# Antibody variants against a ureidoglycine aminohydrolase cupin protein

The target was the (S)-ureidoglycine aminohydrolase cupin domain-containing protein from Actinomycetes.

Target sequence: MSENEALASAKTGSETVSLRHVMANTVALPQPQSKPTSRTGQMESTLSLWEAGPHTSTGVWECEPGEFTAVRDTCTEVCQILSGTATVHGDDGTSVHLAAGSLLVLPIGWRGTWVIHETIRKTYVLVGAATEPEPIAEPH

Starting antibody Fv, numbered sequentially along each chain: VH: QVQLQESGPGLVKPSQTLSLTCSFSGFSIGLHHIGIGWIRQPSGKGLEWLAYINYEDGKNYNPSLKSRLTISKDTSKNQVSLKITSVTAADTAVYFCARLTRFYFTYWGQGTLVTVSS VL: DIQMTQSTSSLSASVGDRVTITCRASQRINLFLAWYQQKPGKAVKLLIYYNTFLYSGVPSRFSGSGSGTDYTLTISSLQQEDFATYFCQQLYSNPLTFGQGTKLEIK

This is the structural model for those sequences.
């Protein structure tokens, strides 16, 4: 963390701003929990790395083979697959095979099903939509 | 602005069902990875997690109390309810609801006191 | 169940002091630990999660450290507003469990 970053952040009510880092491909995750929308009894686990208000977050996620349904009613998800394989079926009829290196965007309003063939580990970024009230920044 | 507020009966007689409601604003429980949990604190004592419900309607209960607890949500009203059956004096506490990101309680209500007494 | 122990129930300190509060888990929790601040009549406030990640709006004088089963909250220069009760919580598995709390009082 540089001294210049510390000085810049003093005006925001934080004395020091530090970066956050995990090795996303290998970091340990908490004990897995049942995926509520799984049709096959899959277990999932998540490490939340960072949140910015109620609508934006990033982290690492892992889920066992099987099938679950998913929706993105309130956010867009951008994710990159680190390991494993899956097929994602949108309710719009699209179908995408995922493997390590895949970059996927699930836009707000998306609905579909994930079929995981080999345990997926991914990074994700959730980005909230402008449909929720956010403070208007100052005029410039 | 994220805000949560608990409401409850204040006083409940032994053996009755305690019903609590968490009303919240500034977010929807439909937000990805978000949930609402309930925690209680008896006077002068530590915090005890009771239950949480998440955006996918996943429900988790403290196993020591599971047979007496029911959690539910009404997404359209921005409310989450907790019921505790067969209360005793040991259930006297301040009850908090809190917004949950997986296991983290990011925003808490101010709590509501419930006394179990004849 | 993972039991969380804060061996010190009360701690006295003066403004400007460096304060440490400890928390021990009954098994390894792989940095999945949070710290909370509680003041009478106020909503509980999240300070730190994943051992070292400062939650938004929390002053940088708060820091977390430790690994395995042993974790520490540090306040580098105590301010008047920091007199409160501090709880740890493990984030590793259900049931979610808290330490008993450490009350930080004015010396």
């Amino acid at each position: 963390m540089s001294e210049n970053e510390a000085l810049a952040s003093a005006k925001t009510g934080s004395e020091t701003v530090s970066l956050r880092h995990v090795m996303a491909n290998t970091v340990a995750l908490p004990q897995p929990q049942s995926k509520p929308t799984s049709r096959t009894g899959q277990m999932e686990s998540t490490l939340s790395l960072w949140e910015a208000g109620p609508h934006t977050s990033t982290g690492v996620w892992e889920c066992e083979p099987g099938e679950f349904t998913a929706v993105r009613d309130t956010c867009t998800e951008v994710c990159q697959i680190l390991s494993g394989t899956a097929t994602v079926h949108g309710d719009d009829g699209t179908s995408v095979h995922l493997a390590a290196g895949s970059l996927l965007v699930l836009p707000i309003g998306w609905r579909g099903t994930w079929v995981i063939h080999e345990t997926i580990r991914k990074t994700y970024v959730l980005v909230g939509a402008a449909t929720e009230p956010e403070p208007i920044a100052e005029p410039h | 602005q994220v805000q949560l507020q608990e409401s409850g009966p204040g006083l409940v007689k032994p053996s009755q069902t305690l019903s609590l409601t968490c009303s919240f604003s500034g977010f929807s429980i439909g937000l990805h990875h978000i949930g609402i949990g309930w925690i209680r604190q008896p006077s002068g004592k530590g915090l005890e997690w009771l239950a949480y419900i998440n955006y996918e309607d996943g429900k988790n209960y403290n196993p020591s109390l599971k047979s007496r607890l029911t959690i539910s949500k009404d997404t359209s009203k921005n409310q989450v309810s907790l019921k505790i059956t067969s209360v005793t004096a040991a259930d006297t506490a301040v009850y908090f609801c809190a917004r949950l990101t997986r296991f983290y309680f990011t925003y808490w209500g101010q709590g509501t006191l419930v006394t179990v007494s004849s | 169940d993972i039991q969380m122990t804060q061996s010190t129930s009360s701690l006295s300190a003066s403004v400007g002091d460096r304060v440490t509060i400890t928390c021990r888990a009954s098994q390894r929790i792989n940095l999945f630990l949070a710290w909370y601040q509680q003041k009478p009549g106020k909503a509980v406030k999240l300070l730190i999660y994943y051992n070292t990640f400062l939650y938004s709006g929390v002053p940088s004088r708060f820091s977390g450290s430790g690994s395995g089963t042993d974790y520490t909250l540090t306040i580098s220069s105590l301010q008047q507003e920091d007199f409160a009760t501090y709880f740890c919580q493990q984030l590793y598995s259900n049931p979610l469990t808290f330490g008993q709390g450490t009350k930080l009082e004015i010396k």

All structures and binding effects described here were computed, not measured.

## Trial 1: heavy-chain E56H

E56H vs. the parent, here the starting design: predicted to bind far more weakly. Heavy-chain Glu56, in CDR-H2, had formed a salt bridge with target Lys35 and rested against Pro36 and Thr37. The histidine variant could not be placed reliably. Pairing with the lysine probably outweighed any repulsion from nearby target Glu44, and the glutamate was kept.

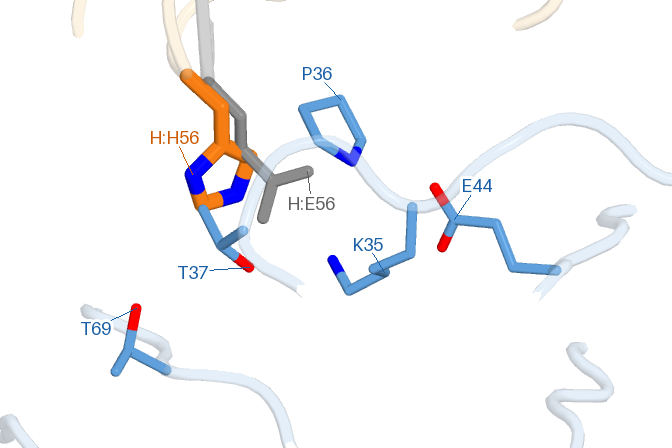
Heavy-chain E56H laid onto the parent's pose, with the old side chain gray, the new one orange and target residues, including Lys35, Pro36, Thr37 and Glu44, blue. The close-ups each come from a single predicted structure, whose polar contacts are dashed; a bond that most other predictions lack is treated as absent in the text.

## Trial 2: light-chain F32V

After F32V, the binder was predicted to hold the target far more loosely than the parent did. Light-chain Phe32, in CDR-L1, had covered a nonpolar patch formed by target Ala28, Leu29, Pro30 and Leu47. The variant gave no trustworthy binding geometry, but short, beta-branched valine plausibly could not reach this patch. Phenylalanine stayed.

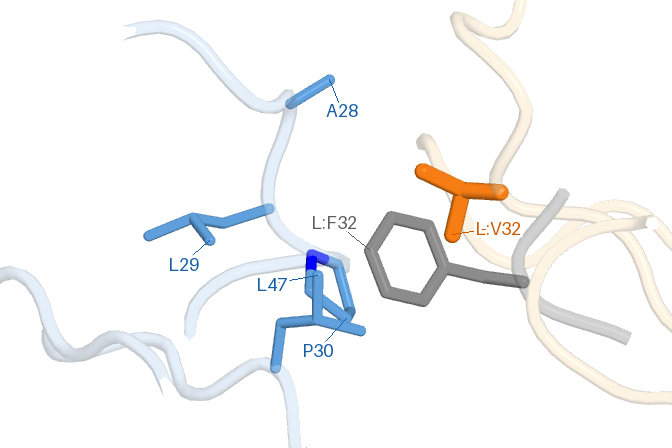
Light-chain F32V with target Ala28, Leu29, Pro30 and Leu47.

## Trial 3: heavy-chain H32P

Predicted binding after H32P was stronger. Proline met the same target residues as histidine: Arg72, Cys75 and Leu126. Around it, heavy-chain Val2 reached target Pro54, heavy-chain Ser28 reached target Thr74, and the backbone of heavy-chain Gly26 hydrogen-bonded to target His55, while heavy-chain Leu31 and light-chain Asn30 lost contacts. Proline restricts the backbone and may have settled CDR-H1 into a better-fitting shape. This variant became the parent.

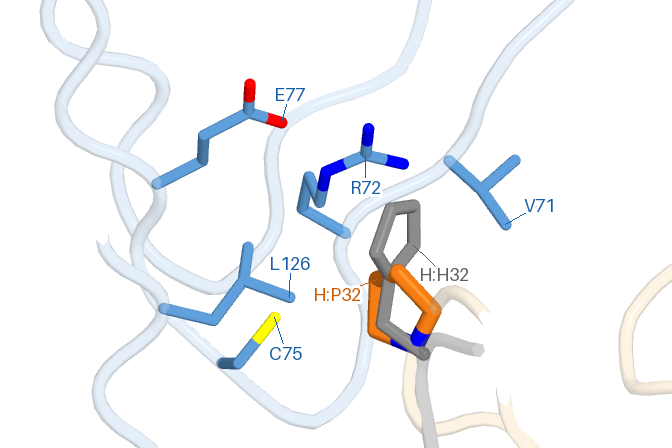
Heavy-chain H32P with target Arg72, Cys75 and Leu126.

## Trial 4: heavy-chain P32D

P32D vs. the parent: far weaker in the prediction. Aspartate kept only target Leu126, and the contacts that had arrived with proline disappeared. It formed no salt bridge with target Arg72. A freer backbone and an unpaired charge beside a leucine were likely costs, and proline was retained.

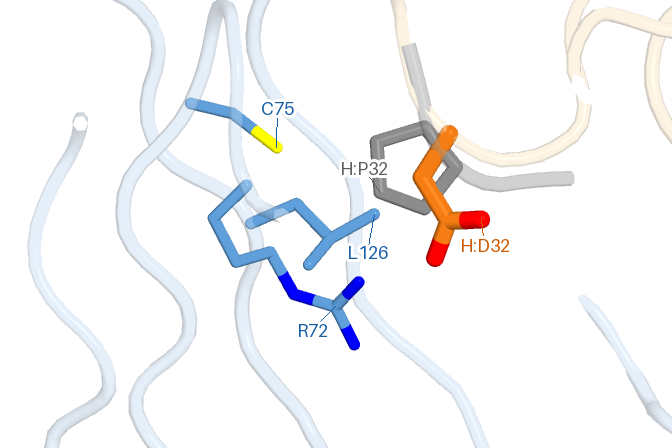
Heavy-chain P32D with target Arg72, Cys75 and Leu126.

## Trial 5: heavy-chain R99T

After R99T, the modelled grip on the target was much looser than the parent's. Heavy-chain Arg99, in CDR-H3, had lain against target Pro54 and hydrogen-bonded to its backbone. The variant's position on the target was uncertain. Threonine lacks both the reach and the charge of arginine, and either could have mattered. The replacement was dropped.

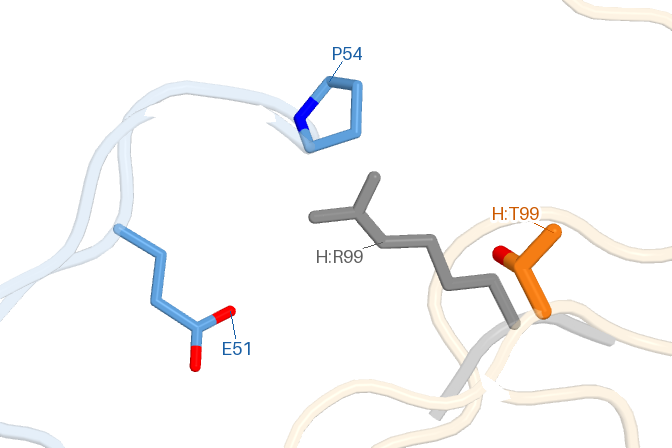
Heavy-chain R99T with target Glu51 and Pro54.

## Trial 6: heavy-chain P32W

Computed binding after P32W was weaker. Tryptophan kept target Leu126 but traded Arg72 and Cys75 for Trp61 and Tyr124, and the binder shifted. Heavy-chain Tyr52 gained a hydrogen bond to target Gln33, but heavy-chain Gly26 and Arg99 let go of target His55 and Pro54, respectively. The large ring seemed to find aromatic partners at its neighbours' expense, so proline stayed.

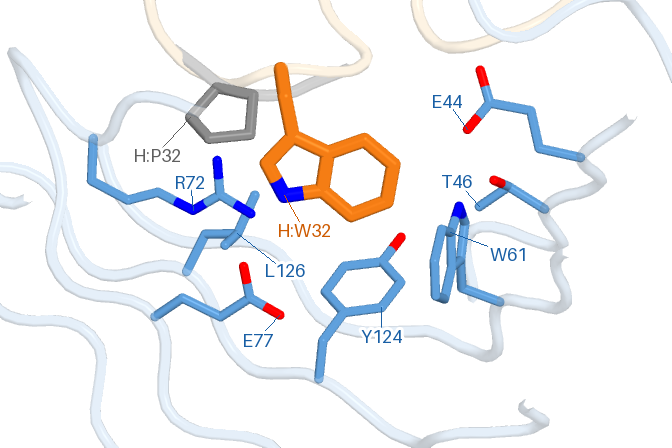
Heavy-chain P32W with target Trp61, Arg72, Tyr124 and Leu126.

## Trial 7: light-chain F32W

F32W vs. the parent: much weaker predicted binding. Tryptophan held target Leu29 and Pro30 and reached Leu47, but left Ala28. Light-chain Tyr50 lost its own contact with that Leu47, amid other gains and losses across the interface. The larger ring may have crowded the patch, though the contacts did not fully explain so large a drop. The parent was unchanged.

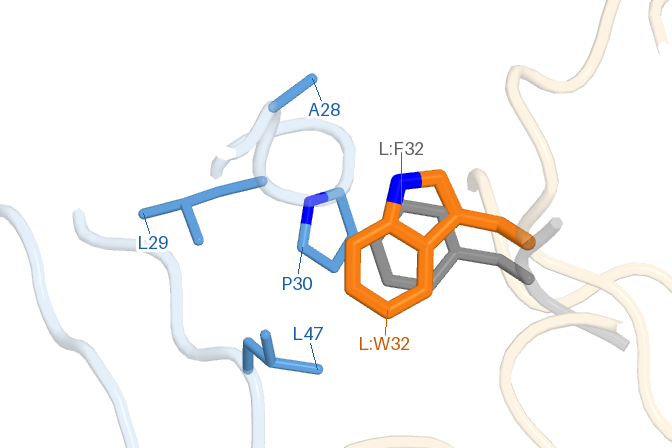
Light-chain F32W with target Ala28, Leu29, Pro30 and Leu47.

## Trial 8: light-chain Y50T

After Y50T, the binder was expected to hold on far more loosely than the parent. Light-chain Tyr50, in CDR-L2, had leaned on target Leu47, whereas threonine only grazed Ser48. The binder moved, and heavy-chain Gly26 lost its hydrogen bond to target His55. The ring probably helped seat the whole Fv, and it was kept.

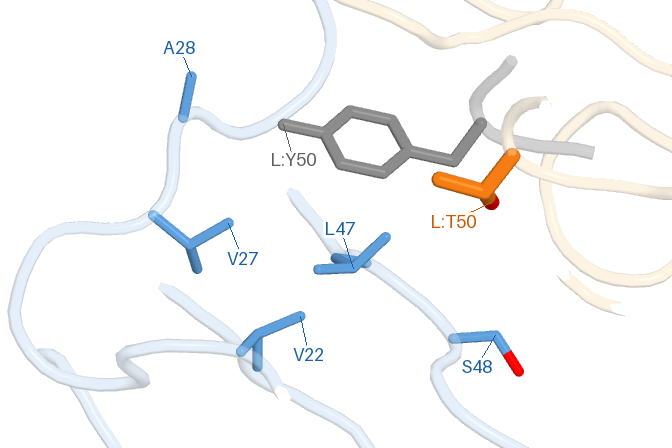
Light-chain Y50T with target Leu47 and Ser48.

## Trial 9: heavy-chain L31F

Binding after L31F was predicted to be stronger. Leucine had only skimmed the target, while phenylalanine lay against its His55, Cys75 and Leu126. Heavy-chain Tyr52 also gained a hydrogen bond to target Gln33. Fuller packing apparently outweighed the loss of hydrogen bonds from heavy-chain Gly26 and Arg99 and of a contact from heavy-chain Ser28. L31F was carried forward with H32P.

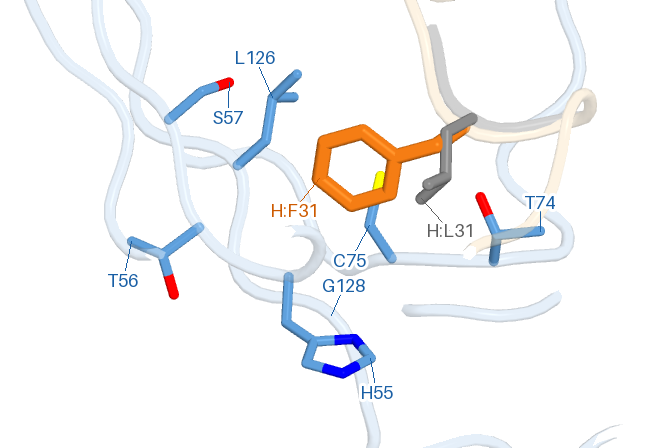
Heavy-chain L31F with target His55, Thr74, Cys75 and Leu126.

## Trial 10: heavy-chain N60H

N60H vs. the parent: about equivalent in predicted binding. Both side chains merely brushed target Gln33. Elsewhere, heavy-chain Arg102 lost its salt bridge to target Glu44 and its hydrogen bond to target Thr46. The replacement was not kept.

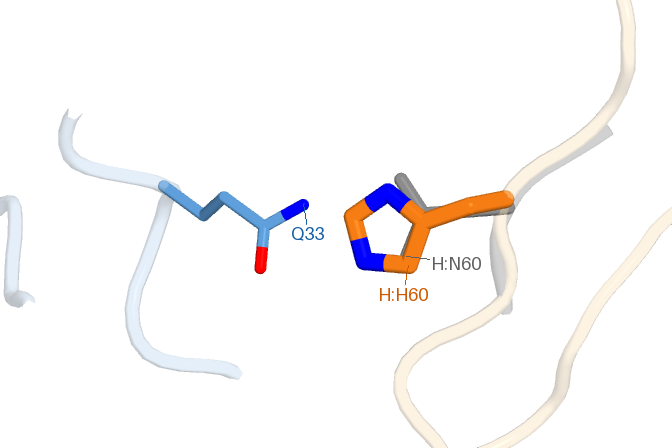
Heavy-chain N60H with target Gln33.

## Trial 11: heavy-chain G30H

After G30H, the modelled binder held on about as tightly as the parent. The backbone hydrogen bond to target Thr74 survived, and histidine reached target Pro135. Heavy-chain Tyr104 and light-chain Phe32 also added contacts, to target Glu51 and Leu47 respectively. These brought no clear net benefit, and glycine stayed.

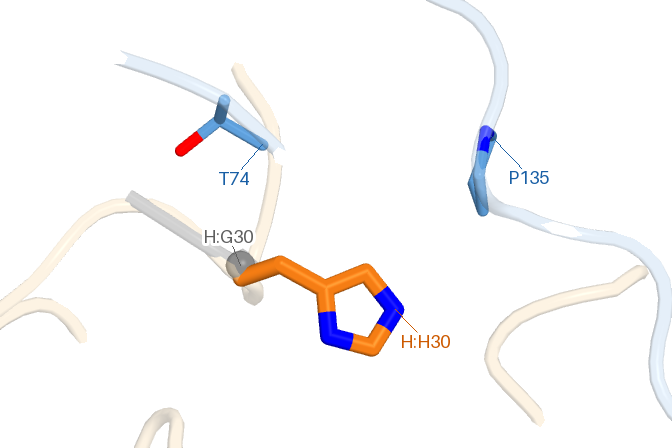
Heavy-chain G30H with target Thr74 and Pro135.

## Trial 12: heavy-chain R102V

Predicted binding after R102V was stronger. Valine stayed against target Thr46 but gave up arginine's hydrogen bond to it and the salt bridge to target Glu44. Light-chain Asn94 replaced heavy-chain Tyr52 as a hydrogen-bond partner of target Gln33. Arginine is costly to immobilize and strip of water, so a compact nonpolar group may have suited this strand better. R102V joined the parent.

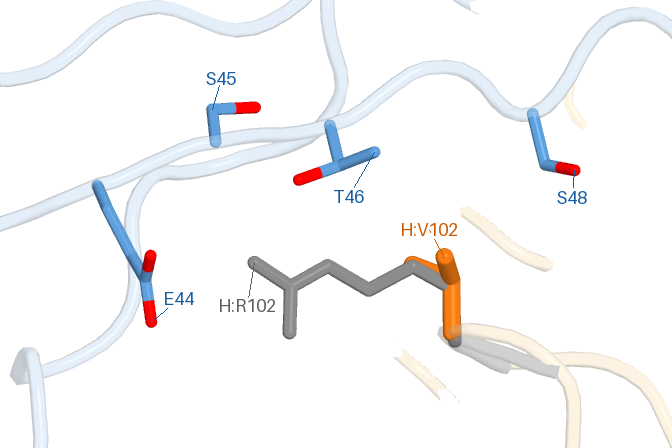
Heavy-chain R102V with target Glu44 and Thr46.

## Trial 13: light-chain S93N

S93N vs. the parent: computed to be roughly equivalent. Asparagine preserved serine's contact with target Gln31 and added a hydrogen bond to Gln33. That bond may simply have replaced one with water. Serine was retained.

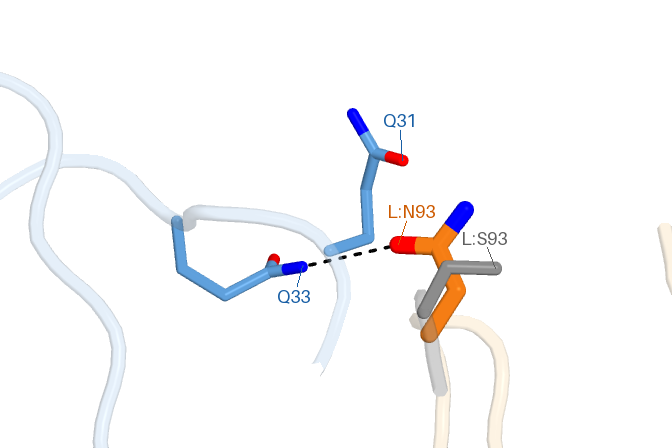
Light-chain S93N with target Gln31 and Gln33.

## Trial 14: heavy-chain G30R

After G30R, the predicted hold was about as tight as the parent's. Arginine lay along target Asp73 and Thr74 and formed a salt bridge with the aspartate. As with histidine, the backbone bond to target Thr74 persisted, suggesting that the side chain mattered little here. Glycine again stayed.

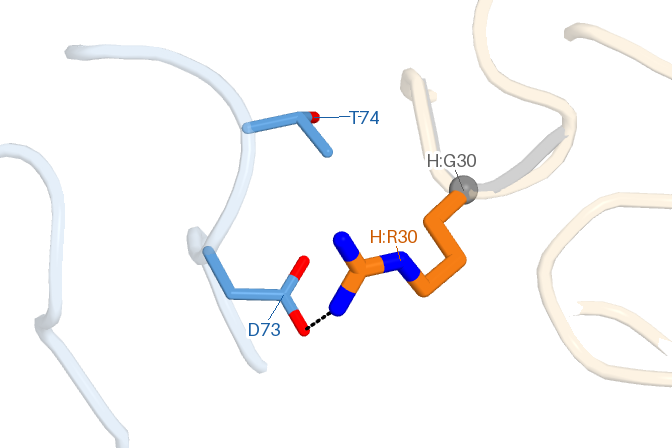
Heavy-chain G30R with target Asp73 and Thr74.

## Trial 15: light-chain F32L

Modelled binding after F32L was about the same. Leucine kept target Pro30 but left Ala28 and Leu29, and light-chain Phe53 lost target Leu49. Set beside valine and tryptophan, this suggested a need for a nonpolar side chain long enough to reach the proline without crowding the patch. Phenylalanine remained.

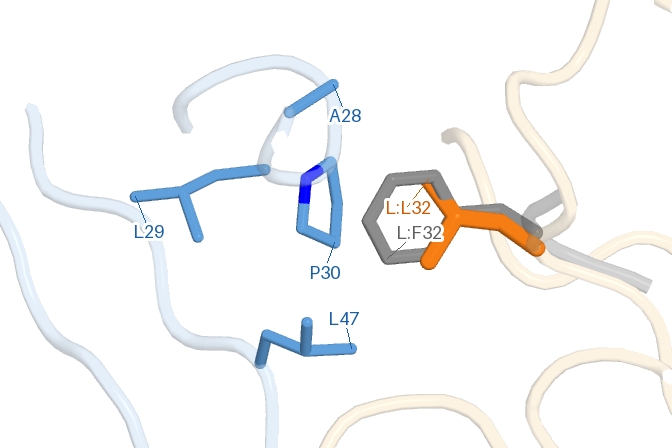
Light-chain F32L with target Ala28, Leu29, Pro30 and Leu47.

## Trial 16: heavy-chain G26Y

G26Y vs. the parent: essentially equivalent in the prediction. Tyrosine, like glycine, made only marginal contact with target Pro54, so the added ring apparently found little to engage. It was not carried forward.

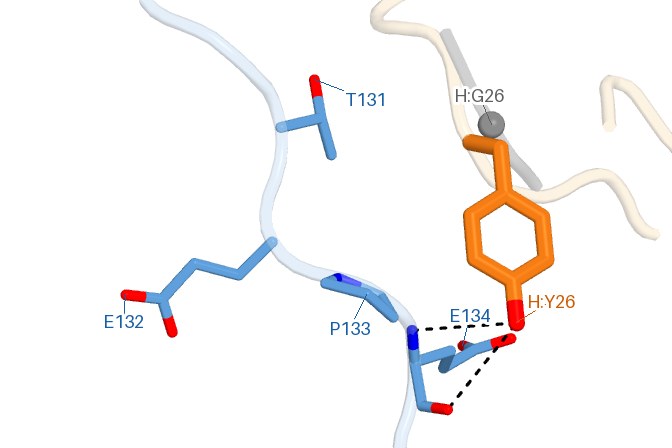
Heavy-chain G26Y with target Thr131, Glu132, Pro133 and Glu134.

## Heavy-chain L31F/H32P/R102V

The best design combined these three replacements. It was predicted to bind far more strongly than the start, with a confidently modelled interface.

Final sequence: VH: QVQLQESGPGLVKPSQTLSLTCSFSGFSIGFPHIGIGWIRQPSGKGLEWLAYINYEDGKNYNPSLKSRLTISKDTSKNQVSLKITSVTAADTAVYFCARLTVFYFTYWGQGTLVTVSS VL: DIQMTQSTSSLSASVGDRVTITCRASQRINLFLAWYQQKPGKAVKLLIYYNTFLYSGVPSRFSGSGSGTDYTLTISSLQQEDFATYFCQQLYSNPLTFGQGTKLEIK

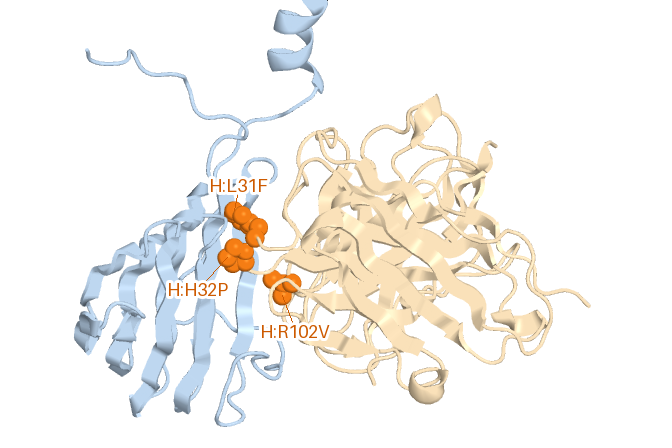
The whole complex, with the target pale blue, the binder pale orange and the heavy-chain L31F/H32P/R102V side chains as orange spheres.

## What the predictions favored

In the heavy chain, the predictions favored aromatic Phe31 and rigid Pro32 against target Cys75 and Leu126, and compact Val102 against target Thr46. They also favored keeping two heavy-chain charges: Glu56, paired with target Lys35, and Arg99, paired with target Glu51 in the final model. In the light chain, they preferred phenylalanine or leucine at position 32, over target Pro30, and the Tyr50 ring against target Leu47.

The replacements to avoid, by these predictions, were aspartate or tryptophan at heavy-chain 32, valine or tryptophan at light-chain 32, histidine at heavy-chain 56, and threonine at heavy-chain 99 or light-chain 50. Those tried at heavy-chain 26, 30 and 60 and light-chain 93 changed little. Overall, predicted gains came with well-fitted nonpolar side chains, while an extra hydrogen bond or salt bridge was not enough by itself.